# Redesigning an antibody Fv against a bacterial CSD domain-containing protein

Our target is a bacterial CSD domain-containing protein: MASGTIKTKTEKGFGFITVPGSADVFFHNSACNGQYDNMNVGDTVTFDIVKGDKGPKAENVVAG

Our starting Fv, with its heavy (H:) and light (L:) chains each numbered sequentially: VH: EVQLQQSGPELVKPGASVKMSCKASGYTFTYYLMHWVKQKPGQGLEWIGFIFPEDDYTKYNEKFKGKATLTSDKSSSTAYMELSSLTSKDSAVYYCAREDIRELIVEYWGQGTTLTVSS VL: DVLMTQTPLSLPVSLGDQASISCRSSQSLVLSNGESYLEWYLQKPGQSPKLLIYKASNRASGVPDRFSGSGSGTDFTLKISRVEAEDLGVYYCFQTAKGQLTFGGGTKLEIK

Predicted structure:
Amino acid sequence: MASGTIKTKTEKGFGFITVPGSADVFFHNSACNGQYDNMNVGDTVTFDIVKGDKGPKAENVVAG
Amino acid sequence: EVQLQQSGPELVKPGASVKMSCKASGYTFTYYLMHWVKQKPGQGLEWIGFIFPEDDYTKYNEKFKGKATLTSDKSSSTAYMELSSLTSKDSAVYYCAREDIRELIVEYWGQGTTLTVSS
Amino acid sequence: DVLMTQTPLSLPVSLGDQASISCRSSQSLVLSNGESYLEWYLQKPGQSPKLLIYKASNRASGVPDRFSGSGSGTDFTLKISRVEAEDLGVYYCFQTAKGQLTFGGGTKLEIK
């Protein structure tokens, strides 16, 4: 369980989360349990980090 | 080297459906968006939609909702577009194009599939 | 939707001339990282589009340095410092910033 701030959120269904002291974490709307459209740049989110082929990836992303 | 190899030309009658393919090679298929673009003869480019093969998420240009259906097959690294209820207005060259989701760059295009709809 | 307006629609030139093509978008193409997501393409007859410039000003690999892109936000320019015969074709601007990809109407570069 990690926490970060939404840095970018595209109209294409993906974005990146800033985690202090770490590389940005990729997330896709499929990891947001239907809440992607209700999230905004600057929101604090919690998530699980998974290692992806192109760097860290978020799962179970929740605003809060 | 990244390559997008599209299926061959199609000649079909009005009212039919067609499914064309775009086979990707030289990269990890599931980490990039696949766009589809229409170009009528002598005219500009018109975006149809994209698919994200990792989870099959799609987004469509409103104009093409109900006309185009985008799917993918991870095991063969192939994206598909099906066009339904064809009319002469659907006659065009159709391209697939890859977008890098981290850089937001569209650089690699398929060679195009020519669709001719005639009675 | 983002409207992309290219001018001119046709640009007759002599070989060796400088050419300049304008692209304007109805909305800013700047994302939160400060970059403008505007691409320039050349399409030659019978071929797929080829990327020339990405993020407004960066030349794609293999593109000659006579091509340069400039601008940000909503106003963008492609310049060709010395037109060669291989540069003829239709140029498109194209944005990747929004949920839909949208293209300019094209500029045909041709010999007068």

All the structures and binding effects here are computed estimates, and it would take experiments to confirm them.

## The heavy-chain loops and their neighbours

When you put H:Y31G and H:I101Q into the binder, predicted affinity for the target holds. These changes remove a ring from CDR-H1 and make a CDR-H3 position polar. The Fv has no reliable placement on the target before or after, so we have no contacts to interpret. The starting design remains the running best.

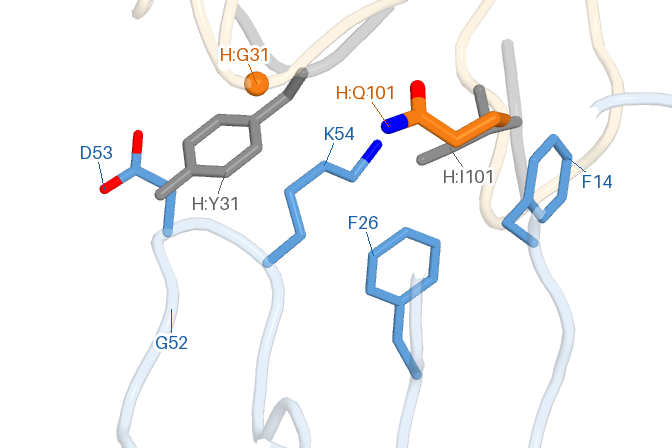
H:I101Q and H:Y31G near the target's Phe14, Phe26 and Asp53, with old side chains gray, new ones orange and target residues blue. Dashes in these pictures mark polar contacts in a single prediction; a bond that most other predictions lack is treated as absent in the text.

H:Y31S, H:I101M and H:R102W on the target: probable improvement in predicted binding. Now we have a defined complex. H:Ser31 rests against the target's Asp53, H:Met101 lies on its Phe14 and Phe26, and H:Trp102 covers its Phe16, Phe26, Lys54 and Gly55. Exposed phenylalanines are natural partners for a flexible methionine and a broad indole, although we cannot divide the credit. All three changes carry forward.

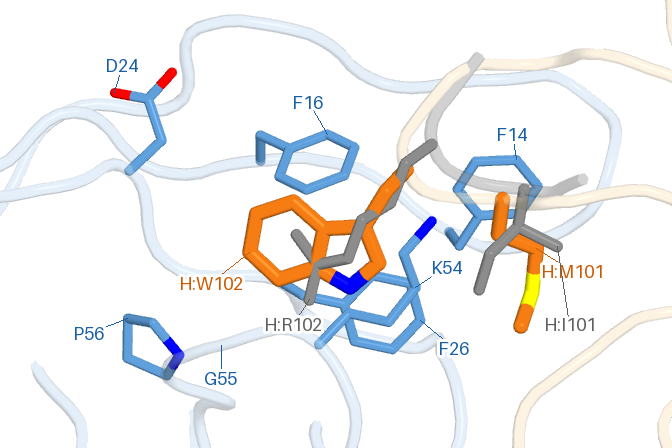
H:R102W and H:I101M beside the target's Phe14, Phe16, Phe26 and Lys54.

Here's what H:L33G, H:Y57F and L:S32I do to this binder: they sharply lower predicted affinity. In the running best, H:Leu33 touches the target's Lys12, H:Tyr57 in CDR-H2 leans on His28 and Asn29, and L:Ser32 in CDR-L1 hydrogen-bonds to the Lys7 backbone. Strip away the leucine side chain and both hydroxyls, and the placement becomes uncertain again. Any of these losses could be responsible.

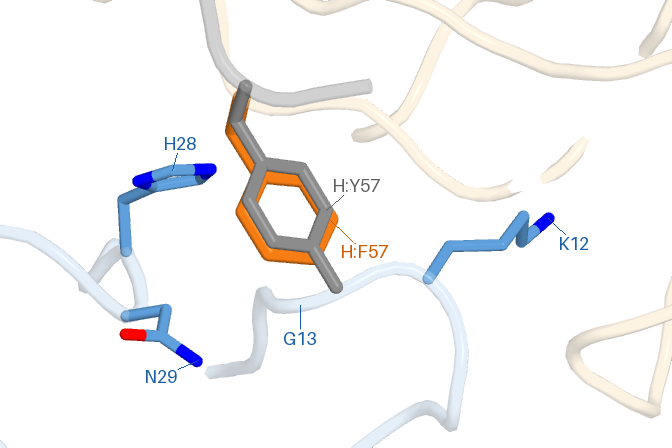
H:Y57F with the target's Lys12, Gly13, His28 and Asn29.

What happens to predicted binding with H:D55Y and L:N33D is that it goes up. In CDR-H2, H:Asp55 hydrogen-bonds to the target's His28 and Ser30. The tyrosine instead lays its ring against them and reaches Glu59 with a hydrogen bond. Meanwhile, CDR-L1 position 33 loosens its contact with the target's Thr8. The tyrosine looks the likelier contributor, but this trial cannot separate them. We keep both.

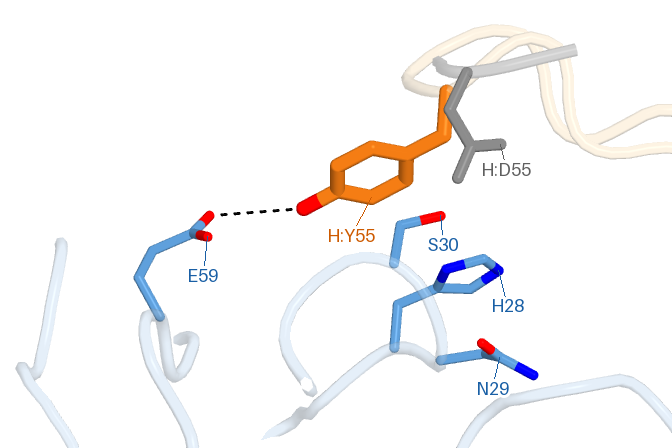
H:D55Y with the target's His28, Ser30 and Glu59.

## CDR-H3 and the aromatic face

The H:M101W variant is expected to lose a great deal of affinity for the target. H:Met101 fits against the target's Phe14 and Phe26, whereas tryptophan leaves the complex without a dependable arrangement. Presumably a rigid indole cannot fit where methionine bends into place, especially with H:Trp102 next door.

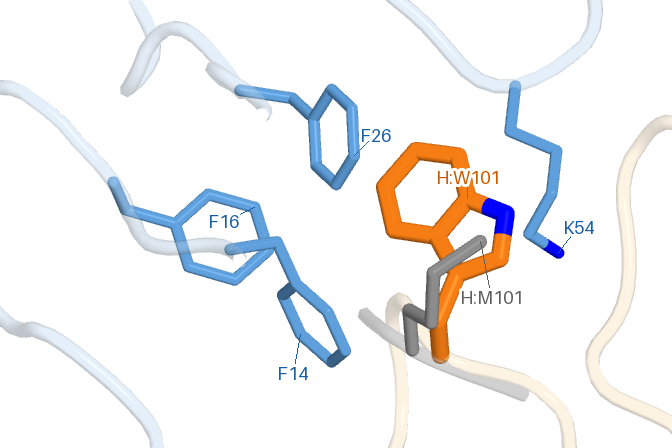
H:M101W among the target's Phe14, Phe16 and Phe26.

The H:L104I variant is predicted to bind the target better. Both residues sit against the target's Phe14, so the contacts alone don't explain the gain. Moving the branch closer to the backbone may improve the fit or steady CDR-H3. H:Ile104 joins the running best.

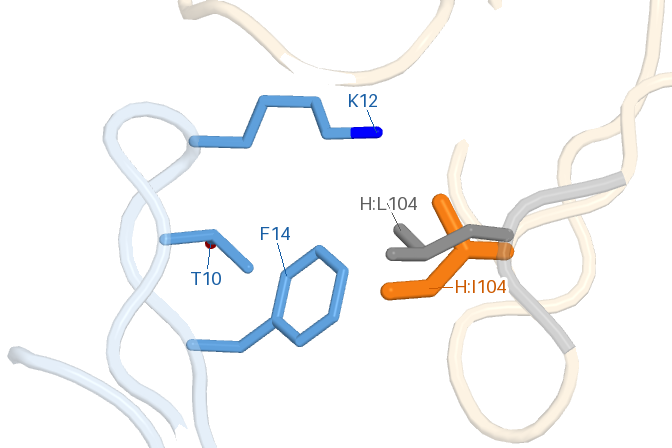
H:L104I near the target's Thr10, Lys12 and Phe14.

## The charged and polar rim

When you put H:E54V, H:D100E and L:G99D into the binder, predicted affinity falls steeply. Valine gives up the salt bridge from H:Glu54 to the target's Lys57. At H:100, the longer glutamate still touches the target's Lys54 but loses the aspartate's salt bridge. In CDR-L3, L:Asp99 keeps the backbone hydrogen bond to the target's Glu11 while bringing a negative charge close to it. H:Tyr55 also lets go of Glu59. Each is a plausible cost, and we reject the set.

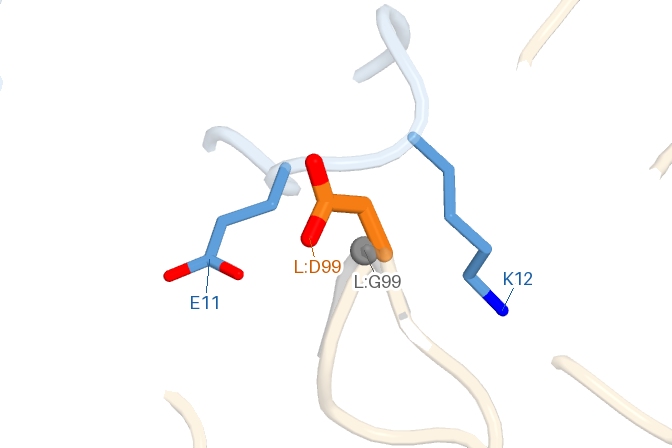
L:G99D beside the target's Glu11 and Lys12.

H:E54R on the target: probable impairment of predicted binding. This time the CDR-H2 position changes alone, and a salt bridge to the target's Lys57 turns into two positive charges side by side. H:Tyr55 again loses its bond to Glu59, and a new hydrogen bond from H:Ser31 to Asp53 apparently cannot compensate. The glutamate stays.

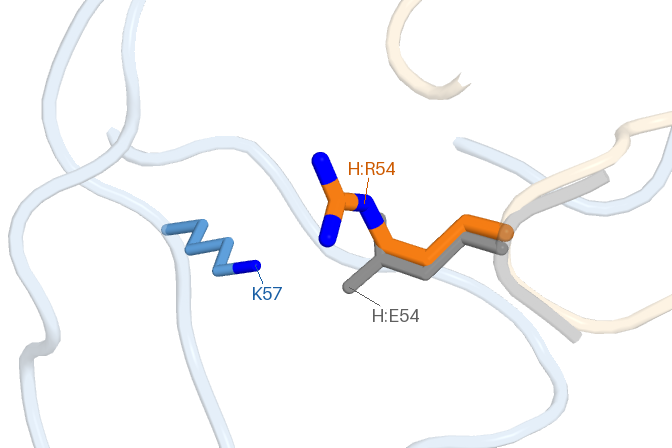
H:E54R next to the target's Lys57.

Here's what H:Y55K does to this binder: it keeps predicted affinity about unchanged. Lysine lies along the target's His28 and Ser30 as tyrosine does, and replaces the hydrogen bond to Glu59 with a salt bridge. So the ring seems optional, provided the side chain covers that surface and reaches the acid. With no clear gain, we retain tyrosine.

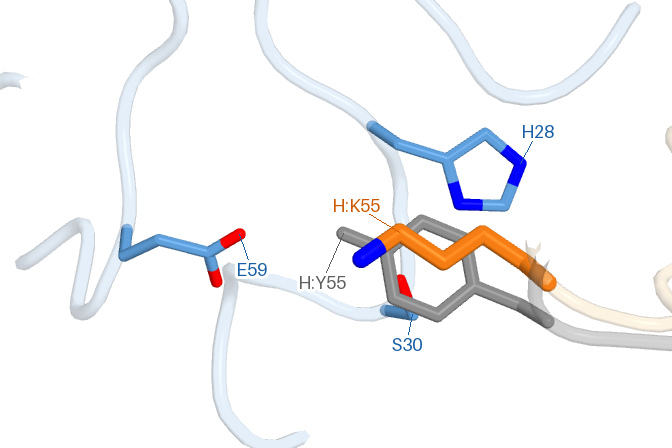
H:Y55K with the target's His28, Ser30 and Glu59.

What happens to predicted binding with H:S31Y and H:Y55N is that it goes down a long way. Asparagine hydrogen-bonds to the target's His28 and Ser30, much as the original aspartate does, but stops short of Glu59. In CDR-H1, H:Tyr31 presses on the target's Asp53, which serine only grazes, and H:Thr28 loses its hold on that residue. H:Phe52 also leaves Phe26. Both lost reach and crowding may be at work.

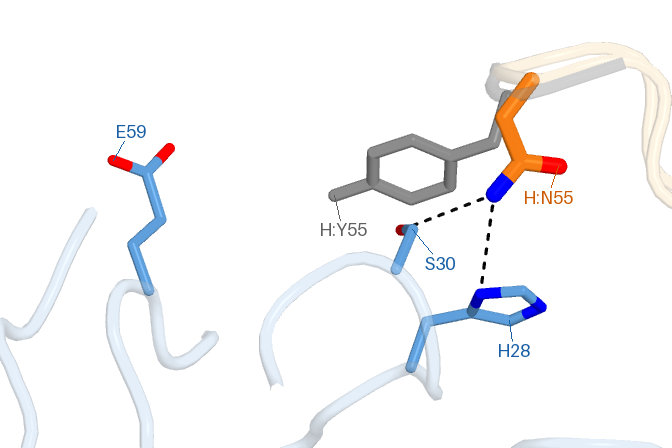
H:Y55N with the target's His28, Ser30 and Glu59.

The variant with H:T28I, H:Y57M and L:D33N is expected to lose much of its affinity. Isoleucine still touches the target's Asp53 but lacks threonine's hydroxyl for the hydrogen bond, although H:Ser31 picks one up. Methionine keeps only His28 from the patch of Gly13, His28 and Asn29 that H:Tyr57 covers, and H:Tyr55 loses Glu59. L:Asn33 regains firmer contact with Thr8, so the heavy-chain changes are the stronger suspects.

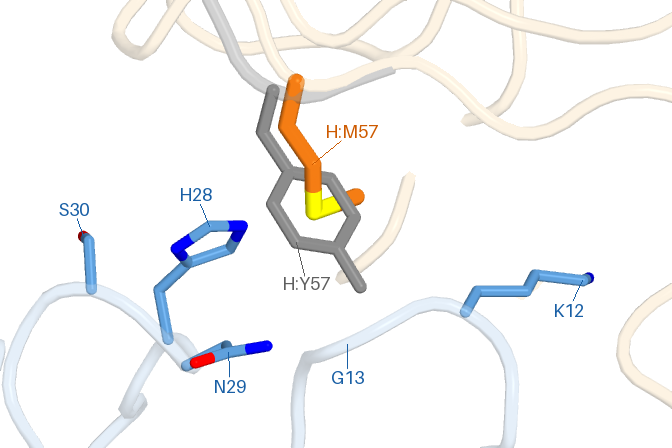
H:Y57M near the target's Gly13, His28 and Asn29.

The L:D33E variant binds the target about as well, by prediction. Aspartate only brushes the target's Lys7 and Thr8. Glutamate reaches far enough to form a salt bridge with Lys7, but also approaches the negative Asp24, and those effects may cancel. Next door, L:Ser32 trades contact with Val41 for a hydrogen bond to Thr8. The running best stands.

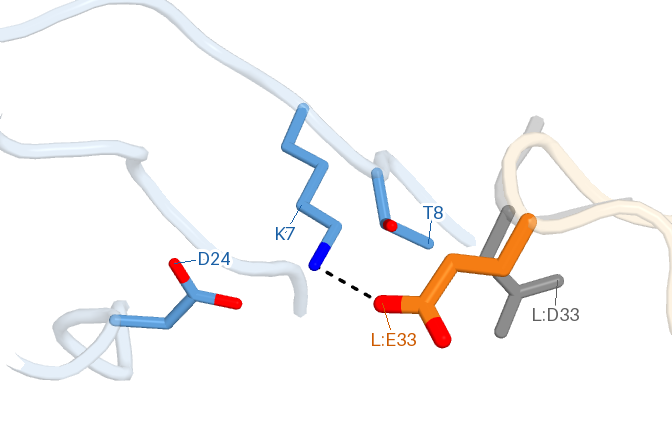
L:D33E with the target's Lys7, Thr8 and Asp24.

## Ring side chains around the heavy-chain interface

When you put H:Y57V and H:W102F into the binder, predicted affinity drops sharply. The smaller H:Phe102 still meets the target's Phe16, Phe26 and Lys54, though perhaps over less area. H:Val57 keeps His28 but loses Gly13 and Asn29, just as methionine does, and H:Phe52 slips off Phe26. That repetition suggests tyrosine's breadth matters at H:57, but we haven't changed that position alone.

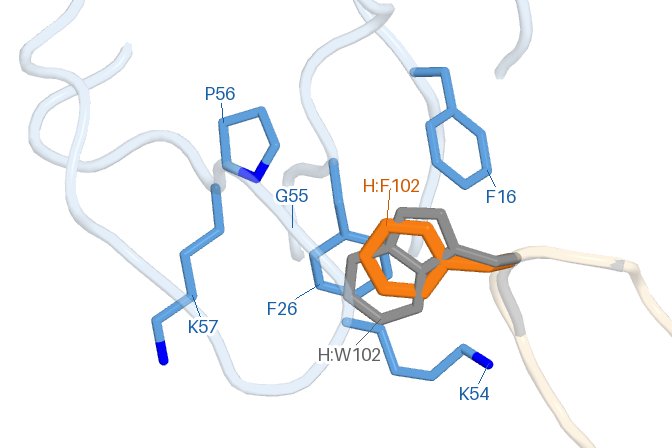
H:W102F beside the target's Phe16, Phe26 and Lys54.

H:S31Y and L:K98R on the target: probable impairment of predicted binding. In CDR-L3, arginine skims the target's Glu11 and Lys12 just as lysine does. The visible difference is H:Tyr31, which pushes against the target's Asp53 and Lys54. Extra contact brings no net benefit here, and we might infer that this loop prefers a small neighbour. Neither change is kept.

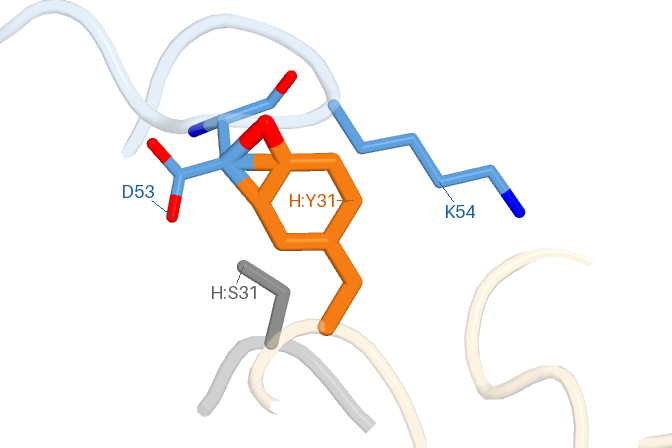
H:S31Y next to the target's Asp53 and Lys54.

## CDR-L1

Here's what L:D33N does to this binder: it leaves predicted affinity essentially where it is. Asparagine sits more firmly on the target's Thr8, yet aspartate, glutamate and asparagine all fare similarly. This points to H:D55Y as the source of the earlier paired gain, and to H:T28I, H:Y57M or both as the source of the loss when they accompany this reversal. L:Asp33 stays.

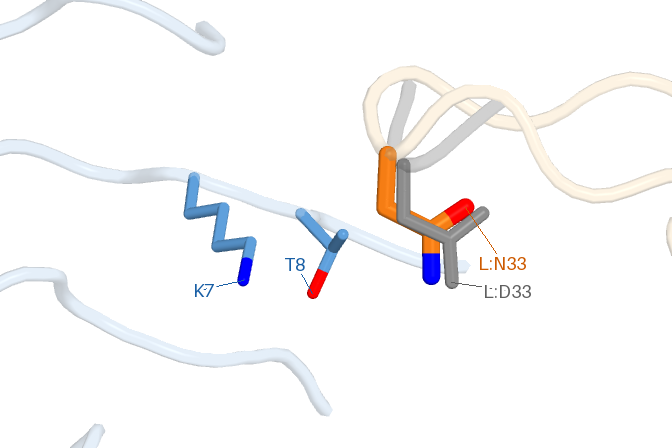
L:D33N with the target's Lys7 and Thr8.

What happens to predicted binding with L:Y37L is that it goes up. Neither residue makes lasting contact with the target, so we look at the surroundings. L:Leu31 now settles onto the target's Thr8 and Thr10, and L:Thr96 in CDR-L3 hydrogen-bonds to Lys12 through its side chain in place of its backbone. H:Phe52 gives up Phe26. The smaller residue may let the light-chain loops seat more closely, and it carries forward.

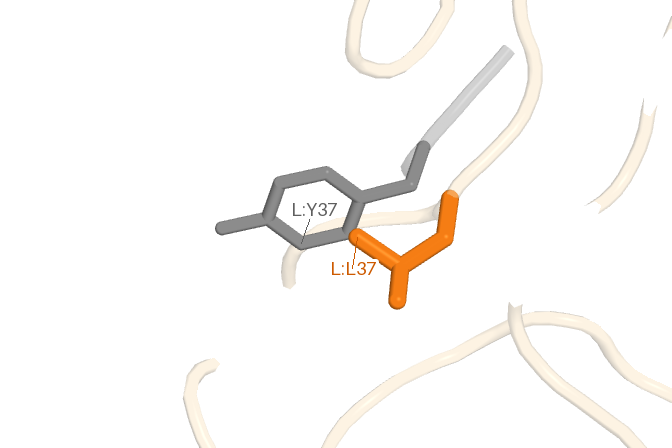
L:Y37L, with no target residue near enough to be drawn.

## The heavy chain's polar partners and the light-chain edge

The H:D100Y variant is expected to lose affinity for the target. Tyrosine lies against the target's Lys54 but cannot make the aspartate's salt bridge, and restored contact between H:Phe52 and Phe26 does not make up the difference. Recall that glutamate also misses this bridge, so both charge and length probably matter here. We keep the aspartate.

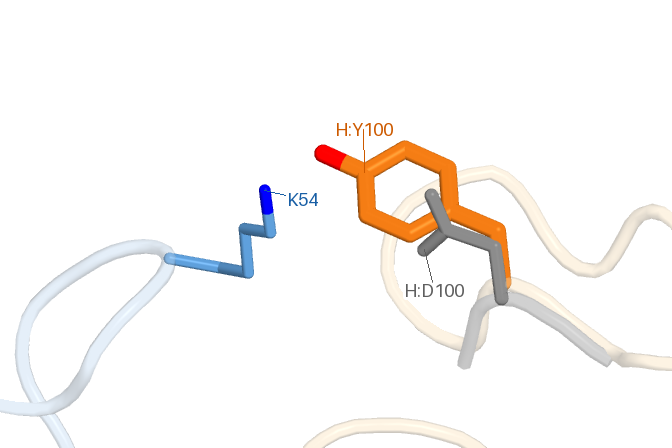
H:D100Y beside the target's Lys54.

The variant with H:Y55H and L:S32W is predicted to bind the target much worse. Histidine stays against the target's His28 and Ser30, and hydrogen-bonds to Ser30, but misses Glu59. L:Trp32 rests on Thr8, abandoning serine's bond to the Lys7 backbone and its contact with Val41. L:Leu31 and L:Asp33 both come off Thr8, as though the indole displaces them. Either change could be costly, and we keep neither.

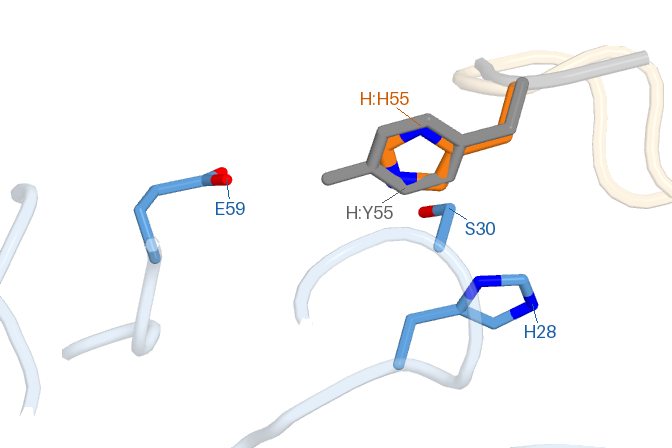
H:Y55H with the target's His28, Ser30 and Glu59.

## What this target wants from a binder

Our best design carries H:Y31S, H:D55Y, H:I101M, H:R102W, H:L104I, L:N33D and L:Y37L. It has a confidently modelled interface and is predicted to bind far better than the start.

Here is its sequence: VH: EVQLQQSGPELVKPGASVKMSCKASGYTFTSYLMHWVKQKPGQGLEWIGFIFPEYDYTKYNEKFKGKATLTSDKSSSTAYMELSSLTSKDSAVYYCAREDMWEIIVEYWGQGTTLTVSS VL: DVLMTQTPLSLPVSLGDQASISCRSSQSLVLSDGESLLEWYLQKPGQSPKLLIYKASNRASGVPDRFSGSGSGTDFTLKISRVEAEDLGVYYCFQTAKGQLTFGGGTKLEIK

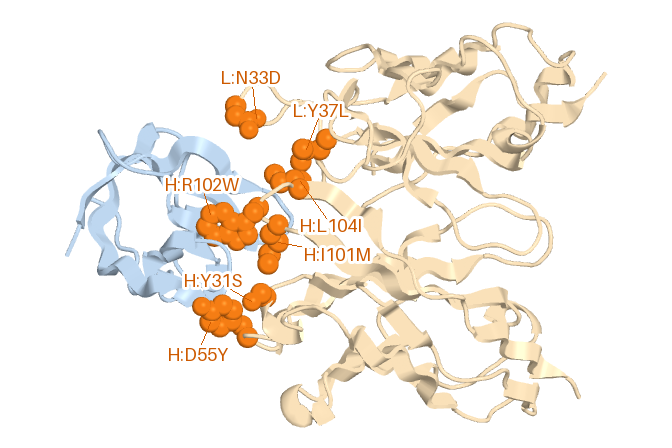
The whole final complex, with the target pale blue, the binder pale orange and side chains that differ from the start as orange spheres.

At the centre, the predictions favor a well-fitted hydrophobic CDR-H3 over the target's Phe14, Phe16 and Phe26: flexible methionine at H:101, tryptophan at H:102 and isoleucine at H:104.

Around that patch, they favor acids facing the target's lysines, with H:Glu54 on Lys57 and H:Asp100 on Lys54. H:Glu99 pairs with Lys12 too, though no trial tests it. H:55 does well with a long side chain, tyrosine or lysine, that crosses His28 and Ser30 to reach Glu59. The evidence for H:Tyr57 over Gly13, His28 and Asn29, for H:Thr28 at Asp53, and for small serines at H:31 and L:32 comes only from combined changes. In the light chain, leucine at L:37 appears to help indirectly, while L:33 accepts several polar residues.

The predictions argue against tryptophan at H:101, like charges facing Lys57 and possibly Glu11, and giving up a salt bridge or a well-placed hydroxyl merely to add bulk.